The target is the nucleoid-associated protein GA0070215_12938 from Micromonosporaceae.

Target sequence: MTPELQQLLDRAQAFEQSMRDAQDTLARSVVTGRSADGAVTMVVSGLGRLQAVRVDPDVFDRRDPEALQDAIAQAVRAAAASAGALAEQKLGPVEITLH

Starting binder sequence: MSGERRRRLREAVFRKFAEALRRAGSLEEVERIAFAYVEVYRRVGRIFERLGDSEEAEREIERLLRE

Predicted structure:
């Protein structure tokens, strides 16, 4: 094993470990997405895994189920954007697939 | 007094939806639950249009919620 080849292998291993560490950090990180009216909050990991959903109980009095459906969609997109921003900070431009 | 049954039944529908959301394990499931809520809400509305604020409407809505 030449010293030059060993140095290359060491760098590859260090890079691989750095990628695993970033993914672990994202998995433990929590971000939120909220609808514009604040009625729905989604809590996801930095990798886009669902942690919690909160719906404001006052939304029942609005009697507008399509608005609630839209709020859920808004919260999902906001959560994806938050997770994507965090991932970009740690890994560079990436696309986050929500789960 | 009028409308109190309607409000109670709509609250029951919303409560079932909120419980389903709390149990959801994925965003795909959340979206499915949201679609289902809109559909059930509309069906409840049609039941009230057909049967009025009546005991018959209540029984039909309760049957719907067991599906």
């Amino acid at each position: 094993m030449t010293p030059e080849l060993q140095q290359l292998l060491d760098r590859a291993q260090a890079f691989e470990q750095s990628m695993r560490d970033a993914q672990d950090t994202l998995a433990r990180s929590v971000v939120t997405g909220r609808s514009a009216d604040g009625a729905v909050t989604m809590v996801v990991s930095g990798l886009g895994r669902l942690q919690a959903v909160r719906v404001d109980p006052d939304v029942f009095d609005r009697r507008d189920p399509e608005a609630l459906q839209d709020a859920i969609a808004q919260a999902v997109r906001a959560a994806a954007a938050s997770a994507g921003a965090l991932a970009e900070q740690k890994l560079g431009p990436v696309e986050i697939t929500l789960h | 007094m009028s409308g109190e049954r309607r409000r109670r039944l709509r609250e029951a529908v919303f409560r079932k939806f909120a419980e389903a959301l709390r149990r959801a394990g994925s965003l795909e499931e959340v979206e499915r639950i949201a679609f289902a809520y809109v559909e059930v809400y509309r069906r409840v509305g049609r039941i009230f249009e057909r049967l009025g604020d009546s005991e018959e409407a209540e029984r039909e809505i309760e049957r719907l919620l067991r599906e």

All structures and outcomes here are computed predictions, and none has been measured.

## Trial 1: Position 38

What does mutating valine 38 to proline do in the binder's second helix? Predicted affinity rises sharply, and this variant replaces the starting design as the reference for comparison. Valine rests against target Pro65, Glu66 and Gln69; proline keeps Pro65 and Gln69, while binder Leu21 gains contact with target Val55. Proline often bends a helix, so it may help by adjusting how the binder sits.

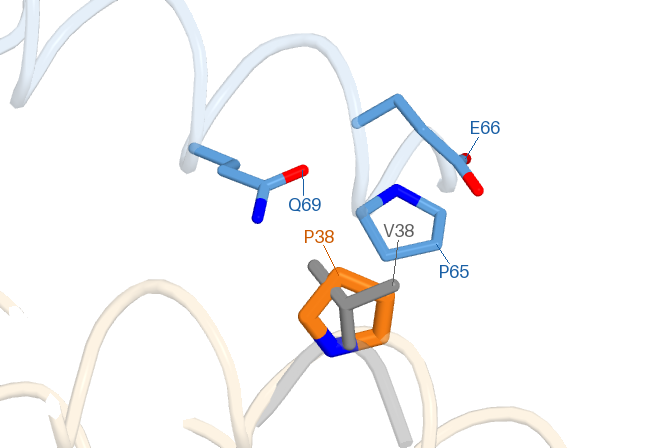
Valine 38 to proline, with the old side chain gray, the new one orange, and target Pro65, Glu66 and Gln69 blue. These views use one predicted model apiece and draw its polar contacts as dashes; only those that persist from model to model count as bonds in the text.

## Trial 2: Position 41

How does tyrosine 41 to isoleucine fare, one turn along the same helix? Predicted affinity falls steeply. The tyrosine lies against target Arg63 and Pro65 and hydrogen-bonds to the Arg63 backbone, whereas the mutant cannot be placed reliably on the target. Isoleucine probably lacks both the reach and the hydroxyl that this target loop calls for.

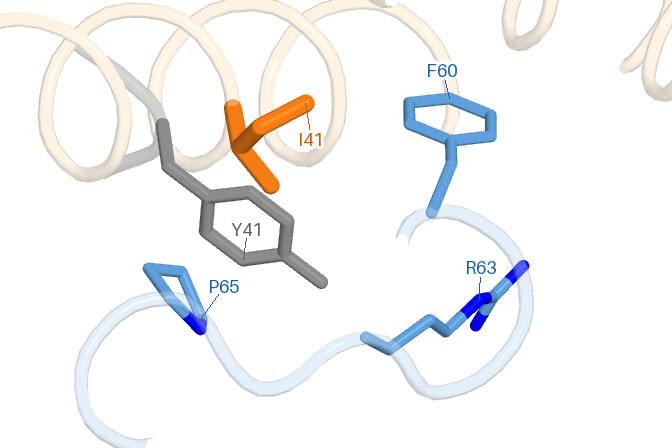
Tyrosine 41 to isoleucine, beside target Phe60, Arg63 and Pro65.

## Trial 3: Positions 14 and 26

What follows from phenylalanine 14 to alanine in the binder's first helix, with serine 26 to asparagine in the adjoining loop? Predicted affinity falls a long way. In the reference, the phenylalanine covers target Pro57, Val59 and Phe60, and the serine grazes target Leu50. The variant has no dependable bound arrangement. Losing the large hydrophobic ring is the likelier cause, though neither mutation is tested alone.

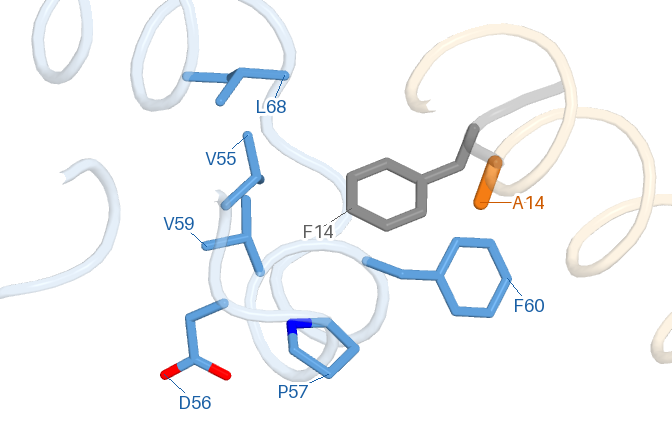
Phenylalanine 14 to alanine, overlaid on the earlier pose, near target Val55, Pro57, Val59 and Phe60.

## Trial 4: Position 21

Does leucine 21 to valine, in the binder's first helix, make a difference? It does: predicted affinity falls sharply. Leucine reaches a hydrophobic patch of target Val53, Val55 and Ile72, and with valine the binder's placement becomes uncertain. Valine is also nonpolar, but it is shorter and less suited to helices, and either property could matter.

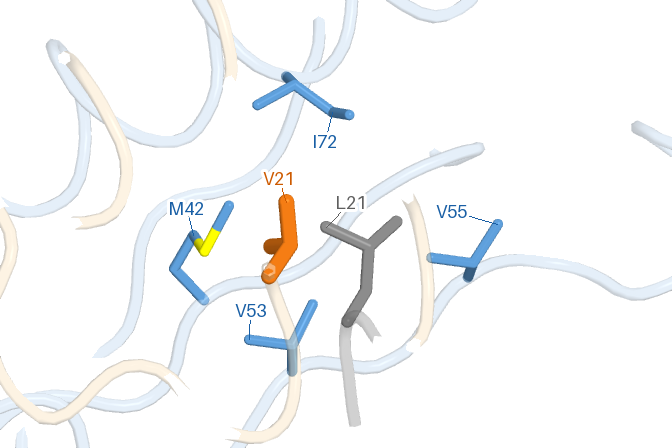
Leucine 21 to valine, with target Met42, Val53, Val55 and Ile72.

## Trial 5: Positions 38 and 64

What if the binder takes proline 38 to valine, along with leucine 64 to isoleucine in its third helix? The result is a large fall in predicted affinity. Valine touches target Pro65 and Gln69 as proline does, but binder Leu21 loses target Val55 and Ile72. Neither residue at position 64 engages the target consistently. Since the first trial isolates the opposite swap at 38, removing proline probably explains the fall.

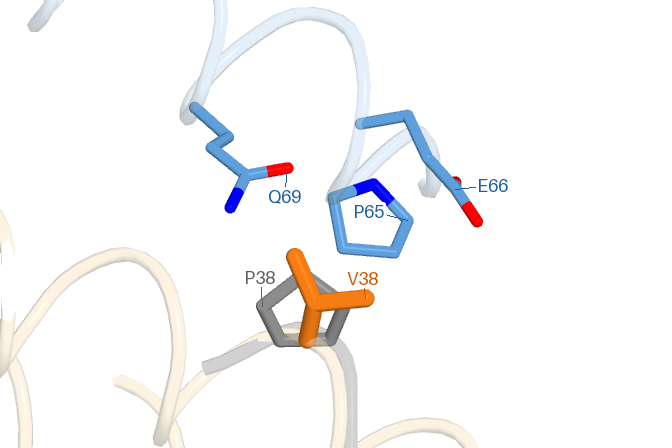
Proline 38 to valine, next to target Pro65, Glu66 and Gln69.

## Trial 6: Positions 24 and 35

How does the binder respond to alanine 24 to isoleucine in its loop and phenylalanine 35 to glutamine in its second helix? Its predicted affinity falls heavily. Position 24 only brushes target Leu50 either way, and glutamine keeps little of the ring's contact with target Gln69. Binder Arg7 and Arg10 lose target Phe60, while new contacts form elsewhere with target Val44, Leu50 and Leu68. This suggests a shifted fit, which cannot be assigned to either mutation.

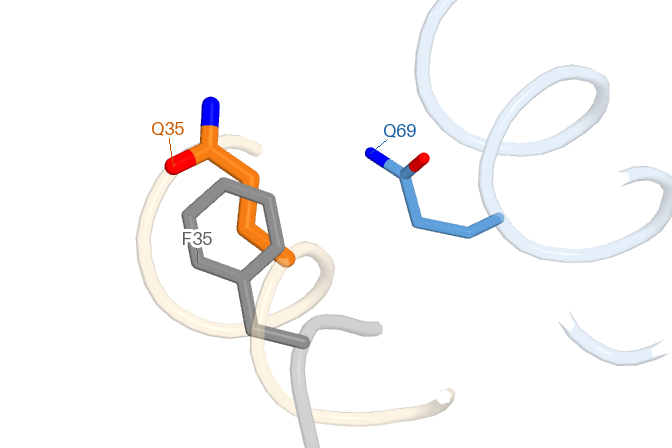
Phenylalanine 35 to glutamine, beside target Gln69.

## Trial 7: Positions 17 and 35

Where does the binder stand after phenylalanine 17 to tyrosine in the first helix and phenylalanine 35 to lysine in the second? Predicted affinity rises, and both mutations join the reference. Their own contacts do not explain why: neither ring at 17 holds a lasting contact, and lysine merely skims target Gln69, where phenylalanine rests more fully.

The benefit may be indirect. Binder Ala18 now meets target Val55, binder Leu21 reaches target Leu68, and binder Arg22 hydrogen-bonds to the target backbone at Val55. The credit belongs to the two mutations as a pair.

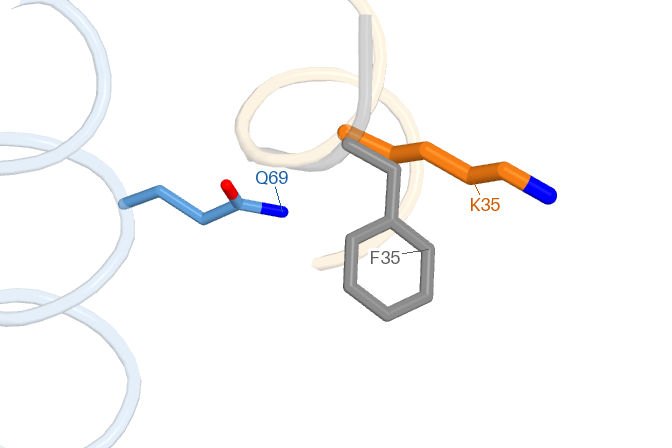
Phenylalanine 35 to lysine, beside target Gln69.

## Trial 8: Position 11

What comes of glutamate 11 to phenylalanine in the binder's first helix? Predicted affinity falls far below that of the reference. Glutamate lies against target Phe60, and although a second ring might seem a natural partner, the variant finds no convincing position. The ring may be too bulky, or the lost negative charge may have balanced the binder's nearby arginines.

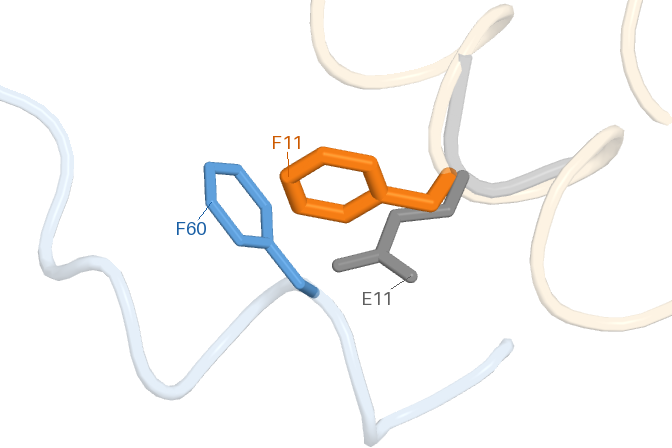
Glutamate 11 to phenylalanine, with target Phe60.

## Trial 9: Position 10

And arginine 10 to isoleucine, next door in the binder? Here predicted affinity falls. Both side chains contact target Phe60, and binder Phe14 even adds target Val55, so the contacts offer no clear explanation. Arginine's long, flexible chain and charged tip may suit this spot better than a short, branched hydrocarbon.

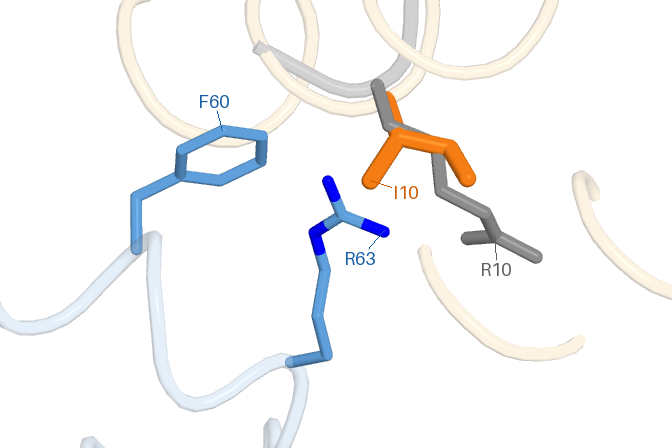
Arginine 10 to isoleucine, near target Phe60 and Arg63.

## Trial 10: Position 38

Which way does proline 38 to histidine, in the second helix, move the binder? Predicted affinity falls steeply. Proline sits against target Pro65 and Gln69, but with histidine no trustworthy complex emerges. The larger, polar ring may crowd the target helix, and it also removes proline's constraint on the backbone.

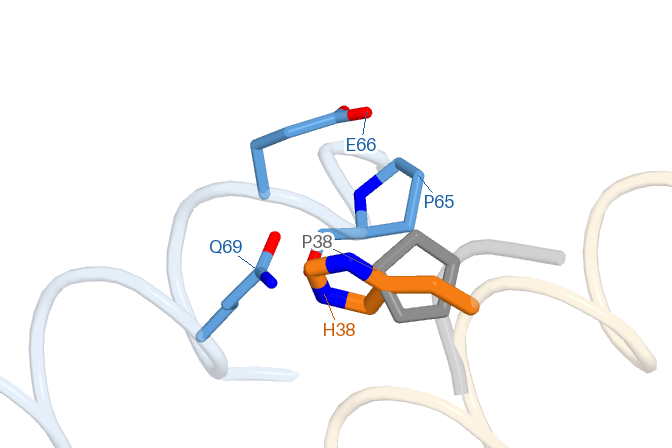
Proline 38 to histidine, overlaid on the earlier pose, with target Pro65, Glu66 and Gln69.

## Trial 11: Position 38

What about proline 38 to threonine at the same binder site? Again predicted affinity falls by a wide margin. Threonine keeps target Pro65 and hydrogen-bonds to target Gln69, yet binder Ala18 loses target Val55 and binder Leu21 loses target Leu68. With valine, histidine and threonine all behind proline, backbone shape seems to matter more here than an added hydrogen bond.

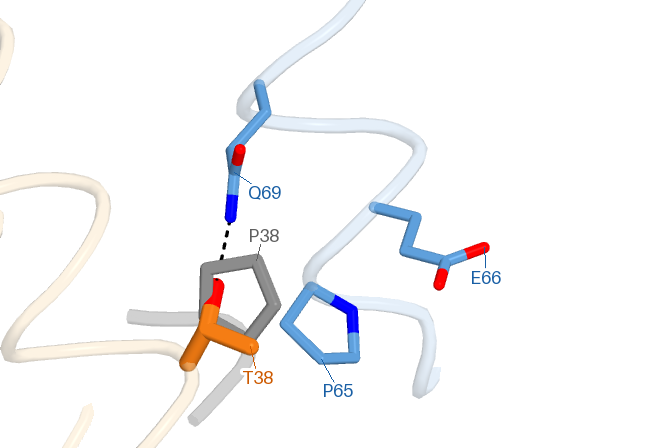
Proline 38 to threonine, with target Pro65, Glu66 and Gln69.

## Trial 12: Position 42

How does arginine 42 to methionine play out in the binder's second helix? It brings a large fall in predicted affinity. Arginine forms a salt bridge with target Glu66, and the mutant has no well-defined place on the target. Methionine is long and flexible too, but neutral, which points to the positive charge as the important feature.

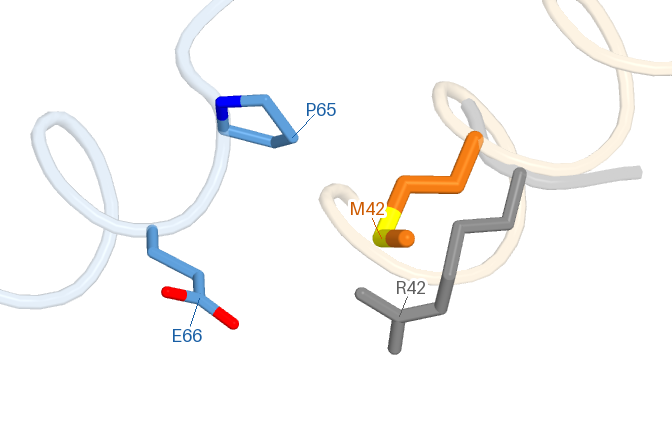
Binder arginine 42 to methionine, near target Pro65 and Glu66.

## Trial 13: Position 30

What is the effect of valine 30 to leucine, early in the binder's second helix? Predicted affinity falls. Valine only grazes target Leu50, Val53 and Ile72, while leucine presses against target Met42, Val53 and Ile72. However, binder Arg22 loses its hydrogen bond to target Val55, and binder Pro38 loses target Gln69. The added bulk may improve local packing at the expense of the wider fit.

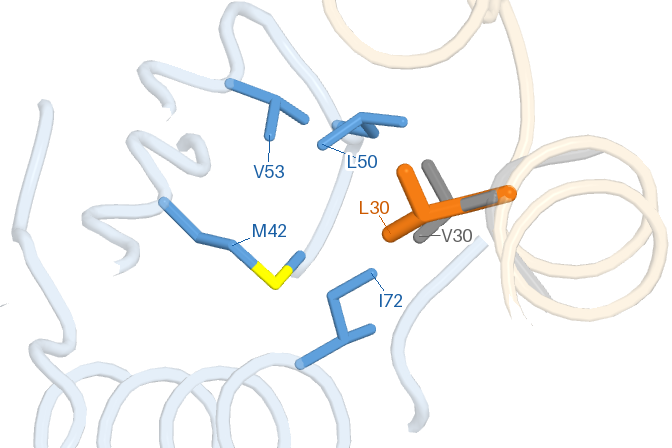
Valine 30 to leucine, among target Met42, Leu50, Val53 and Ile72.

## Trial 14: Positions 21 and 26

What happens when leucine 21 to valine is paired with serine 26 to tryptophan in the binder's loop? Predicted affinity falls sharply. In the reference, the leucine contacts target Val55, Leu68 and Ile72, and the serine lightly touches target Leu50 and His99. The variant's docking is unresolved. The fourth trial suggests that valine could account for this alone, and tryptophan evidently does not rescue it.

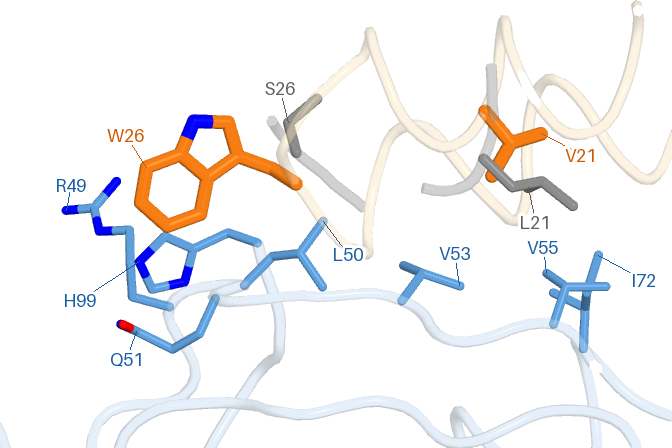
Leucine 21 to valine and serine 26 to tryptophan, overlaid on the earlier pose, near target Leu50, Val55, Ile72 and His99.

## Trial 15: Positions 26 and 34

How do serine 26 to threonine in the binder's loop and alanine 34 to tryptophan in its second helix fare together? Predicted affinity falls greatly. The serine just reaches target Leu50 and His99, while the alanine tucks against target Ile72. With both replaced, no reliable complex is predicted. Tryptophan plausibly overfills a space suited to a methyl group, though threonine may contribute.

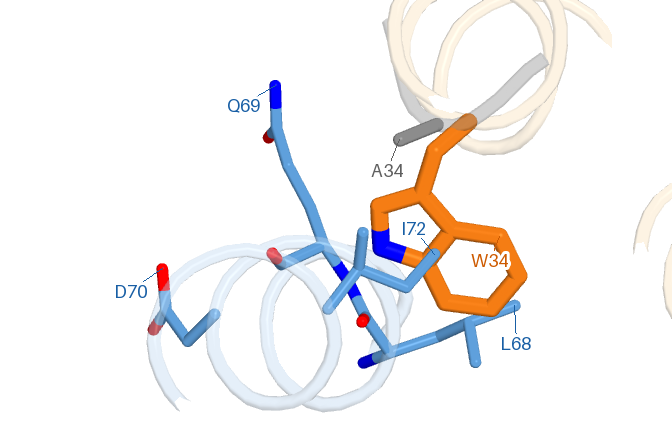
Alanine 34 to tryptophan, overlaid on the earlier pose, with target Leu68, Gln69, Asp70 and Ile72.

## Trial 16: Position 18

What does alanine 18 to methionine do in the binder's first helix? Predicted affinity rises, making this variant the reference. Alanine contacts target Val55, and methionine keeps that contact while extending to target Leu68. Binder Tyr41 regains its packing against target Arg63, although binder Phe14 loses target Pro57 and binder Leu21 loses target Val55 and Leu68. The flexible, nonpolar methionine appears to take over part of Leu21's role on this patch.

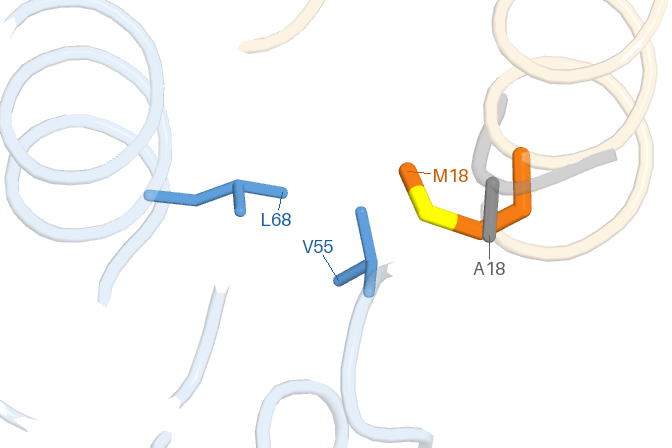
Alanine 18 to methionine, with target Val55 and Leu68.

## The resulting design

The best design carries valine 38 to proline, phenylalanine 17 to tyrosine, phenylalanine 35 to lysine and alanine 18 to methionine. Its predicted affinity is far above that of the starting design, and its interface is modelled with confidence.

Final binder sequence: MSGERRRRLREAVFRKYMEALRRAGSLEEVERIAKAYPEVYRRVGRIFERLGDSEEAEREIERLLRE

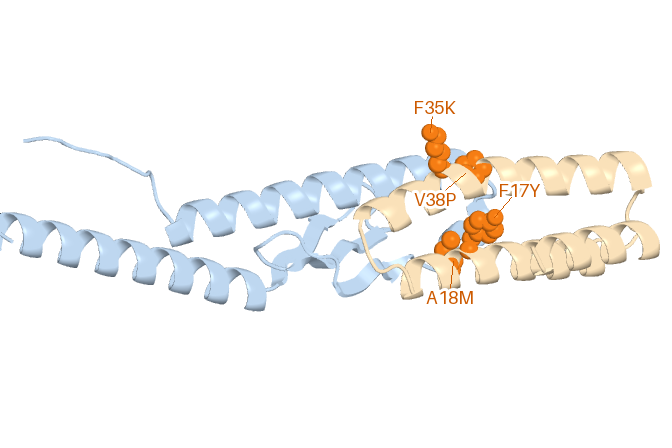
The whole final complex, with the target pale blue, the binder pale orange and the side chains that differ from the start as orange spheres.

## What this target wants

The predictions favor a first binder helix that covers the target's hydrophobic surface. Binder Arg7, Arg10, Glu11 and Phe14 gather around target Phe60, with Arg7 also forming a salt bridge to target Asp61 and Phe14 reaching target Val59. Further along, the preference is for a long nonpolar side chain at 18, spanning target Val55 and Leu68, and for leucine over valine at 21.

On the second helix, they favor proline at 38 against target Pro65, Glu66 and Gln69, tyrosine at 41 beside target Arg63 and Pro65, and a positive charge at 42 opposite target Glu66. Binder Leu27, Ala34 and Tyr37 complete the interface against target Val76, Ile72 and Leu68, respectively. Binder Tyr17 and Lys35 are supported only as a pair.

The predictions argue against replacing Pro38, shortening Leu21 or Tyr41, enlarging Val30, or trading the charged binder residues at 10, 11 and 42 for hydrophobic ones. Less certainly, because the evidence comes from paired mutations, they favor keeping a large ring at 14 and a small side chain at 34.